# Nanobody swaps against a cyanobacterial addiction module antitoxin

The starting design was a 114-residue nanobody (VHH) that sat with its CDR1 and CDR3 loops against a largely helical face of the target, an addiction module antitoxin from Cyanobacteriota.

Target sequence: MIEVRFTLPFIRRLKSLTKRYRKIQSDIQPIIEQLQNGNLIGDQISGLDFPIFKVRAKNSDIPTGKSGGYRVIYQVVSPELILLLLIYAKSDQTDVSLDEIKDAIGKA

Starting nanobody: QVQLVESGGGLVQVGGSLRLSCVVSGSFFDLSNVGWYRQAPGKRREMVADIANDGTIKYAGSVKGRFTISRDNAKKTSYLQMNNVKPEDTGVYYCRLKFLINYWGQGTQVTVSS

A model of the two together, with the target as the first chain:
């Protein structure tokens, strides 16, 4: 199994979202389980020095389905380690900038 | 990444009291559900008590009215106050933290003697 660690930037975003979305942890749990099993789900983000992926998760607290869900940004650090860098709701933020990702990596 | 350290186990006489503590390292304790499970020799690990991040508490029927679970988010600690203990309370008590996935402590032995 691969170790999945949660970075401070990820936890901060999750704390904020939890205040609005009570089911967020159950919605994200399947993503974590896939990553622990070595399934590198989502799409790799180009333009970065490290393997960084963006993956979609449903938001069970809203009726709009996957297009209104969450985005999780993660870094593959080694064959045994993945870092969760950021999470955001699509309703709050259309996309994530490379600068935001780089900032999260520096704070990870 | 996350470490759970149980303490407070030991020998206690029937009818006595014992307080278990679980100290959690990490930055997401306040987002987590925390609980206590126990395992007696030859039995399955069973839930004893759980306290969710919103404060919701659940107890196993066998401990209701005798045990009290609490949490202190500032100290990242959960407590299990065990009162009026019985021989059937003997076992290894495990702290469990649920944050997206489950995390388990190493356990602390509680032995109830007559």
């Amino acid at each position: 199994m691969i170790e999945v660690r949660f970075t401070l930037p990820f936890i901060r975003r999750l704390k904020s979202l939890t205040k609005r979305y009570r089911k967020i942890q159950s919605d994200i749990q399947p993503i974590i389980e896939q990553l622990q099993n070595g399934n590198l789900i989502g799409d790799q983000i180009s333009g970065l020095d490290f393997p960084i992926f963006k993956v979609r998760a449903k938001n069970s607290d809203i009726p709009t389905g996957k297009s209104g869900g969450y985005r999780v940004i993660y870094q593959v650090v080694s064959p045994e380690l993945i870092l969760l860098l950021l999470i955001y709701a699509k309703s709050d933020q259309t996309d994530v900038s490379l600068d935001e990702i780089k900032d999260a990596i520096g704070k990870a | 990444q996350v470490q759970l350290v149980e303490s407070g186990g030991g020998l206690v006489q029937v009818g006595g009291s014992l307080r278990l503590s679980c100290v959690v390292s990490g930055s997401f304790f306040d987002l987590s559900n925390v609980g206590w499970y126990r395992q007696a020799p030859g039995k399955r690990r069973e839930m004893v008590a759980d306290i969710a991040n919103d404060g919701t508490i659940k107890y196993a029927g066998s401990v209701k009215g005798r045990f009290t679970i609490s949490r202190d988010n500032a100290k990242k600690t959960s407590y299990l106050q065990m009162n009026n203990v019985k021989p059937e309370d003997t076992g290894v008590y495990y702290c469990r933290l649920k944050f997206l996935i489950n995390y388990w402590g190493q356990g602390t032995q509680v032995t109830v003697s007559s």

In CDR1, F28 packed on target I11 and D30 formed a salt bridge with target K15, while L31 rested on K15 and hydrogen-bonded through its backbone to target Q25. In CDR3, K98 hydrogen-bonded to target Q29, and F99 lay against target F6, L14 and Q25. L100 nestled among target F6, F10, Q25, I28 and I32, with a backbone hydrogen bond to Q25, and I101 leaned on target I32.

Numbering is sequential along each chain and follows no antibody scheme. All structures and outcomes here are model predictions, untested by experiment.

## S27T

With S27T, the modelled complex seemed far more loosely bound than the start. Binder S27, in CDR1, had only grazed target L8 and I11, yet the threonine variant had no reliable pose. Such light contacts do not explain so large a loss from an added methyl group.

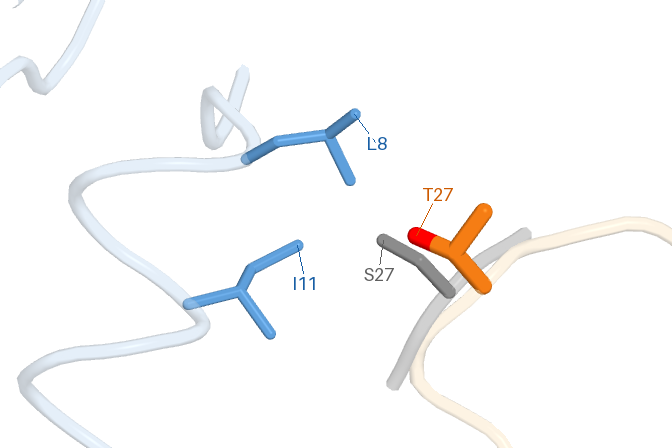
S27T beside target L8 and I11, with the old side chain in gray, the new one in orange and target residues in blue. Dashes in these pictures mark polar contacts in a single prediction; some don't hold up in repeat predictions, and the text doesn't count them.

## D30Y/L31I

D30Y/L31I probably impaired binding severely. Tyrosine removed the charge that binder D30 had paired with target K15, and isoleucine moved the branch of neighbouring L31 closer to the backbone that bonded to target Q25. The variant could not be placed with confidence, and either swap may have been responsible.

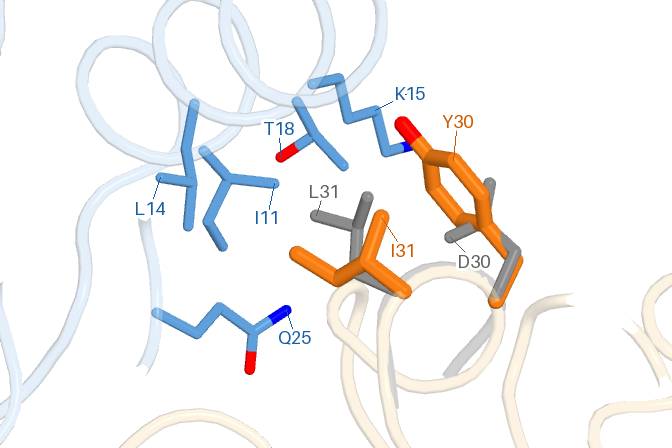
D30Y/L31I laid onto the earlier design's pose, with target I11, L14, K15, T18 and Q25.

## F28V/L100F/I101V

Given F28V/L100F/I101V, predicted binding rose, and this variant became the running best. Binder V28 still packed on target I11. F100 kept the leucine's contacts with target F6, Q25, I28 and I32 and reached L14, but gave up F10 and the backbone bond to Q25. The shorter V101 only brushed target I32 and Q36.

Elsewhere, binder L31 gained target L14, and K98 lost its bond to target Q29. The larger ring at 100 may have filled the hydrophobic patch better, though the three swaps were not separated.

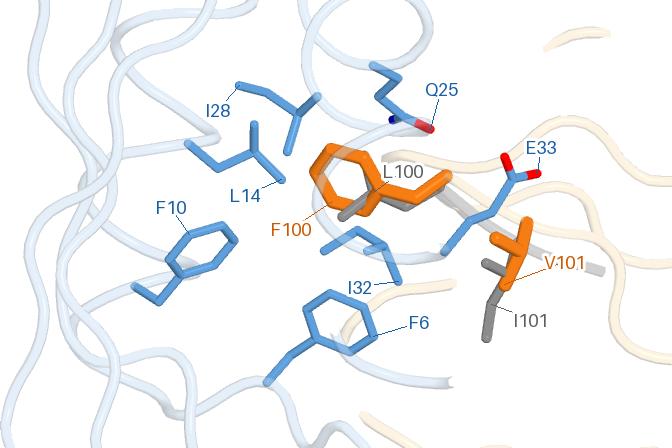
L100F and I101V among target F6, F10, L14, Q25, I28 and I32.

## V28Y/F100S

For V28Y/F100S, the computed verdict was a large impairment, with no dependable pose. Serine stripped away the binder ring that had covered target F6, L14, I28 and I32, while tyrosine put a bulky, polar-tipped group where V28 had met target I11. Lost hydrophobic burial is a plausible cause, but the tyrosine may have contributed.

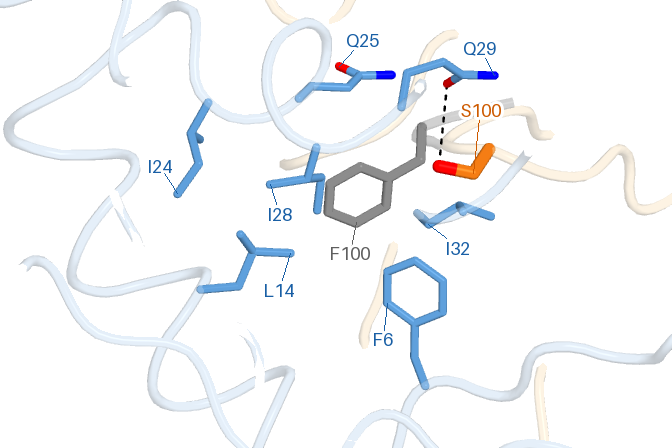
F100S with target F6, L14, Q25, I28 and I32.

## L31F/F100L

With L31F/F100L in place, the binder was predicted to fall far short of the running best, and its placement became uncertain. Leucine at 100 had been compatible with the starting pose, which casts some suspicion on L31F. A rigid ring may not have fitted where binder L31 lay against target L14 and K15.

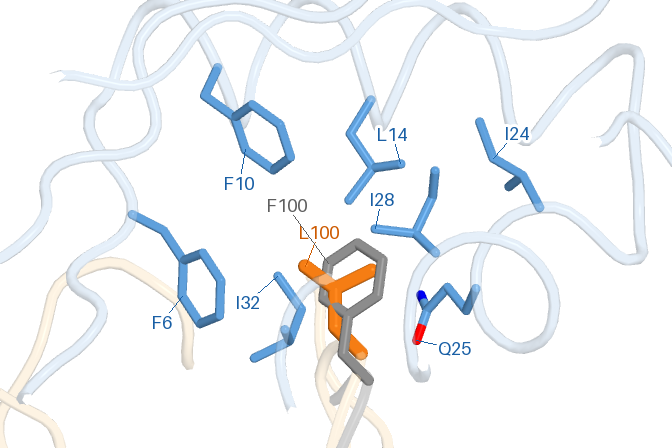
F100L with target F6, F10, L14, Q25, I28 and I32.

## F100T/V101L

When F100T/V101L was applied, expected binding went down sharply. Threonine offered a small, partly polar side chain to the hydrophobic target patch under binder F100, and leucine lengthened a residue that had just skimmed target I32 and Q36. No convincing pose remained. As with serine, poor filling at 100 is a likely but unisolated cause.

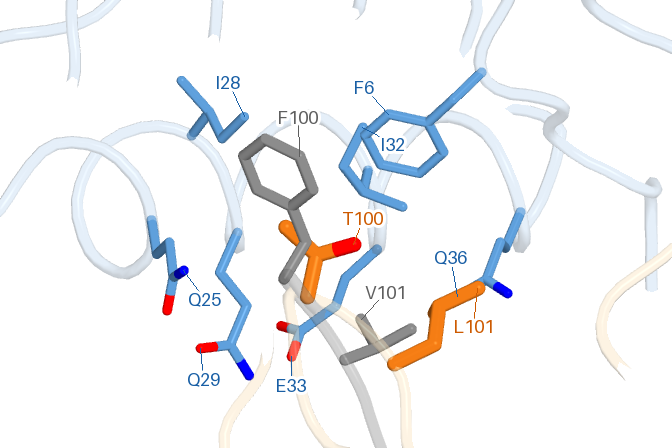
F100T/V101L near target F6, Q25, I28, I32 and Q36.

## Y103G

With Y103G, the modelled complex seemed much more loosely bound and had no well-defined arrangement. Binder Y103, at the end of CDR3, had made only glancing contact with target F6, too little to explain the loss. The tyrosine may have supported the loop's shape, which a flexible glycine would do poorly.

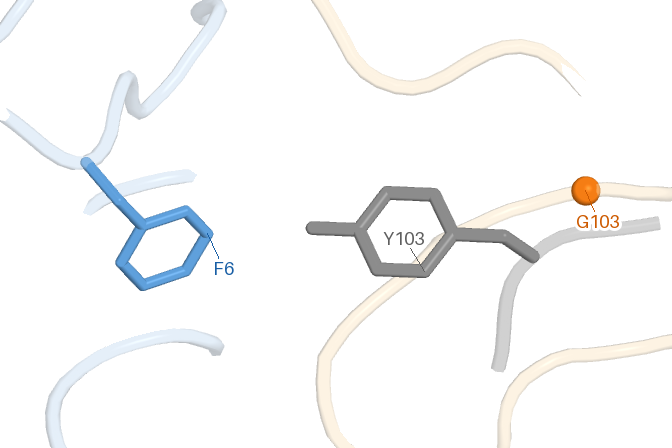
Y103G laid onto the earlier design's pose, next to target F6.

## F100M

F100M probably made little difference to binding, and the running best kept its phenylalanine. Binder M100 retained target F6, Q25, I28 and I32, exchanged L14 for Q29, and restored the backbone bond to Q25. This suggests that a long, flexible hydrophobic chain could stand in for the aromatic ring.

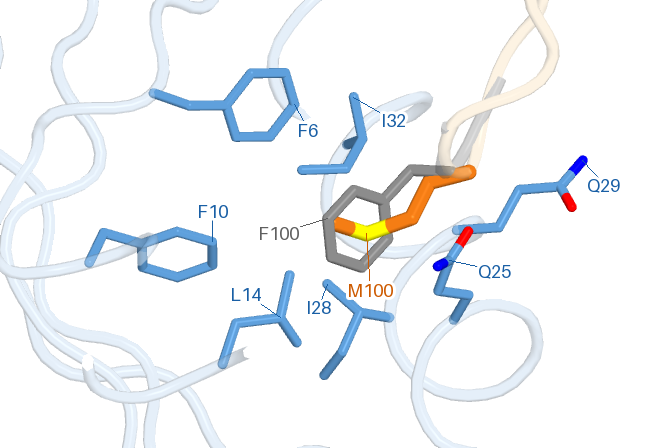
F100M among target F6, L14, Q25, I28, Q29 and I32.

## L31K/F100Y

Given L31K/F100Y, predicted binding dropped steeply, leaving no trustworthy pose. Lysine brought a positive charge to where binder L31 had packed on target L14 and the likewise positive K15. Tyrosine added a hydroxyl to the ring lying among target F6, L14, I28 and I32. Either charge repulsion or a buried polar group could account for the result.

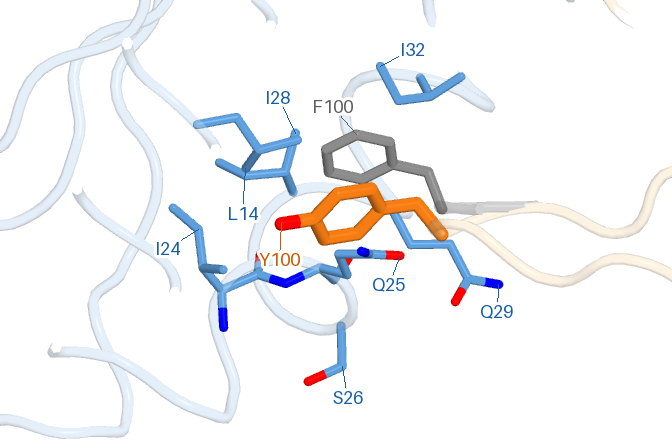
F100Y laid onto the earlier design's pose, with target L14, Q25, I28, Q29 and I32.

## S27Y/V101I

For S27Y/V101I, the computed verdict was an improvement, making this the running best. Binder S27 had only skirted target L8, I11 and K15, whereas Y27 packed against L8. Restoring isoleucine at 101 replaced valine's faint contacts with packing on target F6 and Q36, and binder L31 also reached target T18. Both larger side chains buried more surface, so either could have supplied the gain.

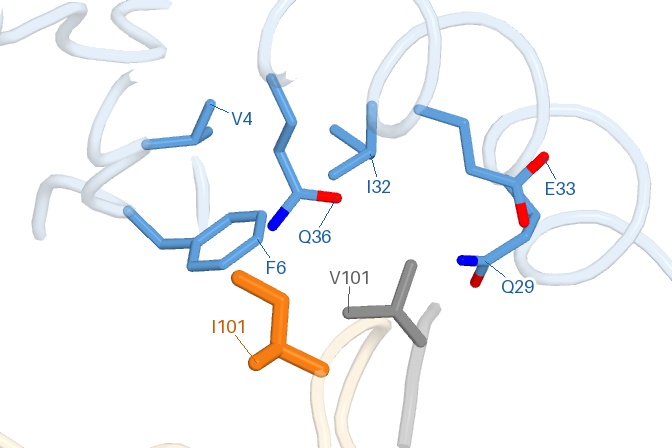
V101I with target V4, F6, I32 and Q36.

## F100L

With F100L alone, the binder appeared in the model to underperform the running best. Binder F100 had by now been packing on target F6, L14, Q25, I28, Q29 and I32, with a backbone bond to Q29. Leucine picked up F10 and moved that bond to Q25, but no longer packed on L14, Q29 or I32.

Binder K98 regained its bond to target Q29, yet L31 lost target L14, and I101 lost target F6 and Q36. The ring therefore seems to have helped seat its neighbours, which the recovered hydrogen bond did not make up for.

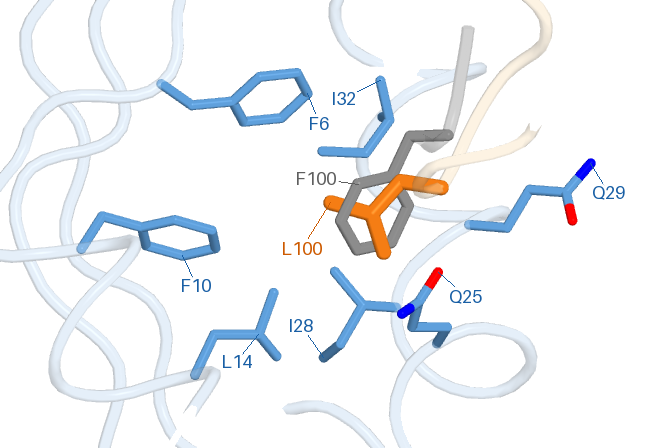
F100L among target F6, F10, L14, Q25, I28, Q29 and I32.

## Y27F/D30G/L31V

When Y27F/D30G/L31V was applied, expected binding went down heavily, and no pose was credible. Phenylalanine kept a binder ring to offer target L8, but glycine removed the salt bridge to target K15. Valine shortened the side chain that had spanned target L14, K15 and T18. The last two swaps look the more disruptive chemically, although none was tested alone.

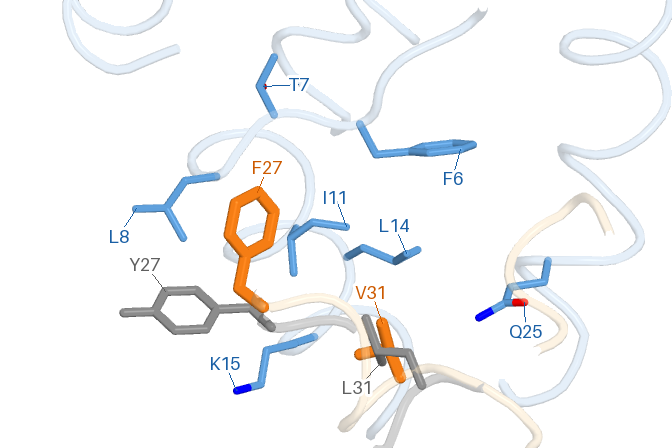
Y27F and L31V near target L8, I11, L14, K15 and Q25.

## Y27T

With Y27T, the modelled complex seemed about as tightly bound, and the running best kept its tyrosine. Binder T27 gave up the packing on target L8 and made a backbone hydrogen bond to target K15, perhaps an even trade. Threonine here had been very costly in the starting design, so its effect apparently depended on the rest of the interface.

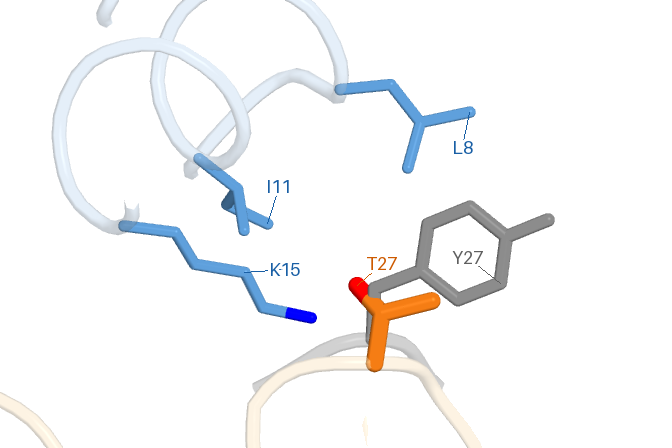
Y27T with target L8, I11 and K15.

## F99Y/F100L

F99Y/F100L probably impaired binding greatly, and the variant had no settled position on the target. F100L alone had cost less and kept a pose on the same background, which points to F99Y for the extra damage. Binder F99 had packed on target F6, L14 and Q25, where an added hydroxyl may have lacked room or a hydrogen-bonding partner.

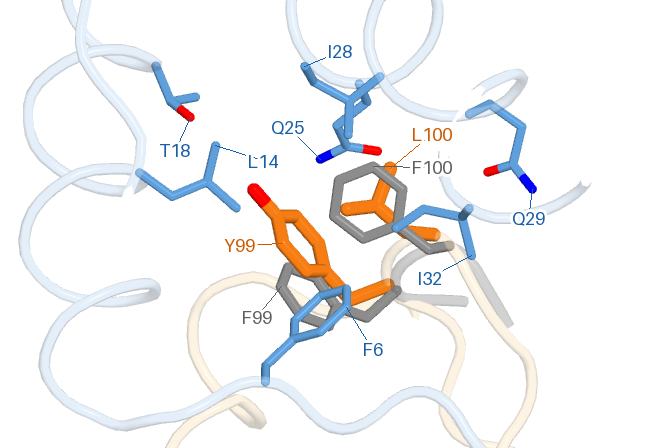
F99Y/F100L with target F6, L14, Q25, I28 and I32.

## V28M

Given V28M, predicted binding rose, and the swap was carried into the running best. Binder M28 packed on target I11 as valine had, and neighbouring Y27 now packed on I11 too. The longer, unbranched side chain may have let CDR1 settle more closely around this hydrophobic residue.

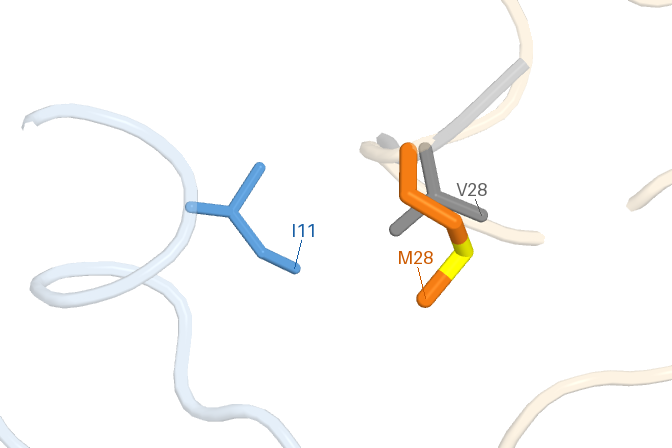
V28M against target I11.

## Y27F/F100Y/I101P

For Y27F/F100Y/I101P, the computed verdict was a severe impairment, without a reliable pose. Binder Y27, which had packed on target L8 and I11 and bonded to K15 through its backbone, lost only its hydroxyl. Position 100 gained one against the hydrophobic patch. Proline constrained the CDR3 backbone and replaced an isoleucine that had covered target F6, I32 and Q36. Either CDR3 swap is a plausible cause, but neither was isolated.

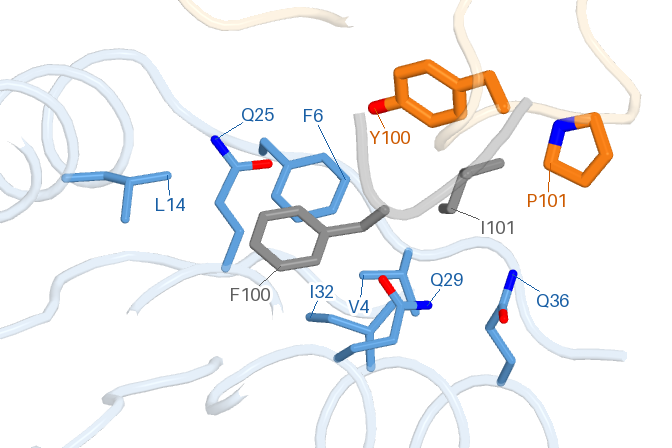
F100Y and I101P laid onto the earlier design's pose, with target F6, L14, Q25, Q29, I32 and Q36.

## The resulting design

The best design overall was the V28M variant, which differed from the start by S27Y/F28M/L100F. It was predicted to bind far better than the start, with a confidently modelled interface that also included framework Q1 packing on target R5.

Final nanobody: QVQLVESGGGLVQVGGSLRLSCVVSGYMFDLSNVGWYRQAPGKRREMVADIANDGTIKYAGSVKGRFTISRDNAKKTSYLQMNNVKPEDTGVYYCRLKFFINYWGQGTQVTVSS

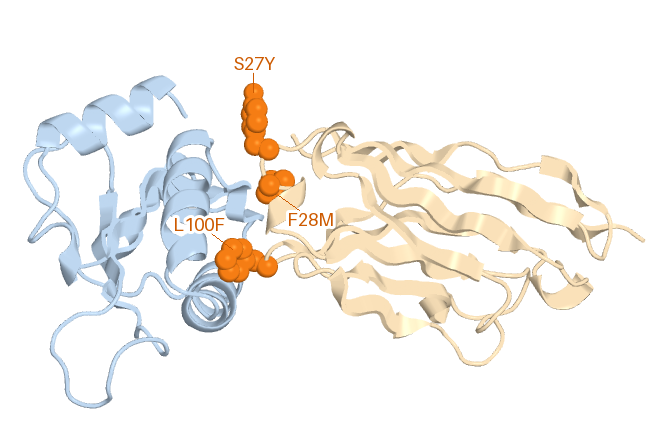
The whole final complex, with the target in pale blue, the binder in pale orange and side chains that differ from the start as orange spheres.

## What this target wants from a binder

The predictions favored hydrophobic CDR3 side chains over target F6, L14, I28 and I32. Binder position 100 did best with phenylalanine, with methionine about equal where tested and leucine behind. Phenylalanine at 99 and isoleucine at 101 completed that surface.

In CDR1, they favored methionine over valine at 28, against target I11, and either tyrosine or threonine at 27 once the rest of the interface had changed. They also favored keeping D30 opposite target K15, and L31 against target L14, K15 and T18, although those two binder positions were only altered alongside other swaps.

The swaps to avoid, by these predictions, were tyrosine at 99 and glycine at 103, despite the latter position's light contact. Serine, threonine or tyrosine at 100 and proline at 101 also warrant caution, having appeared only in combinations that were computed to bind far worse.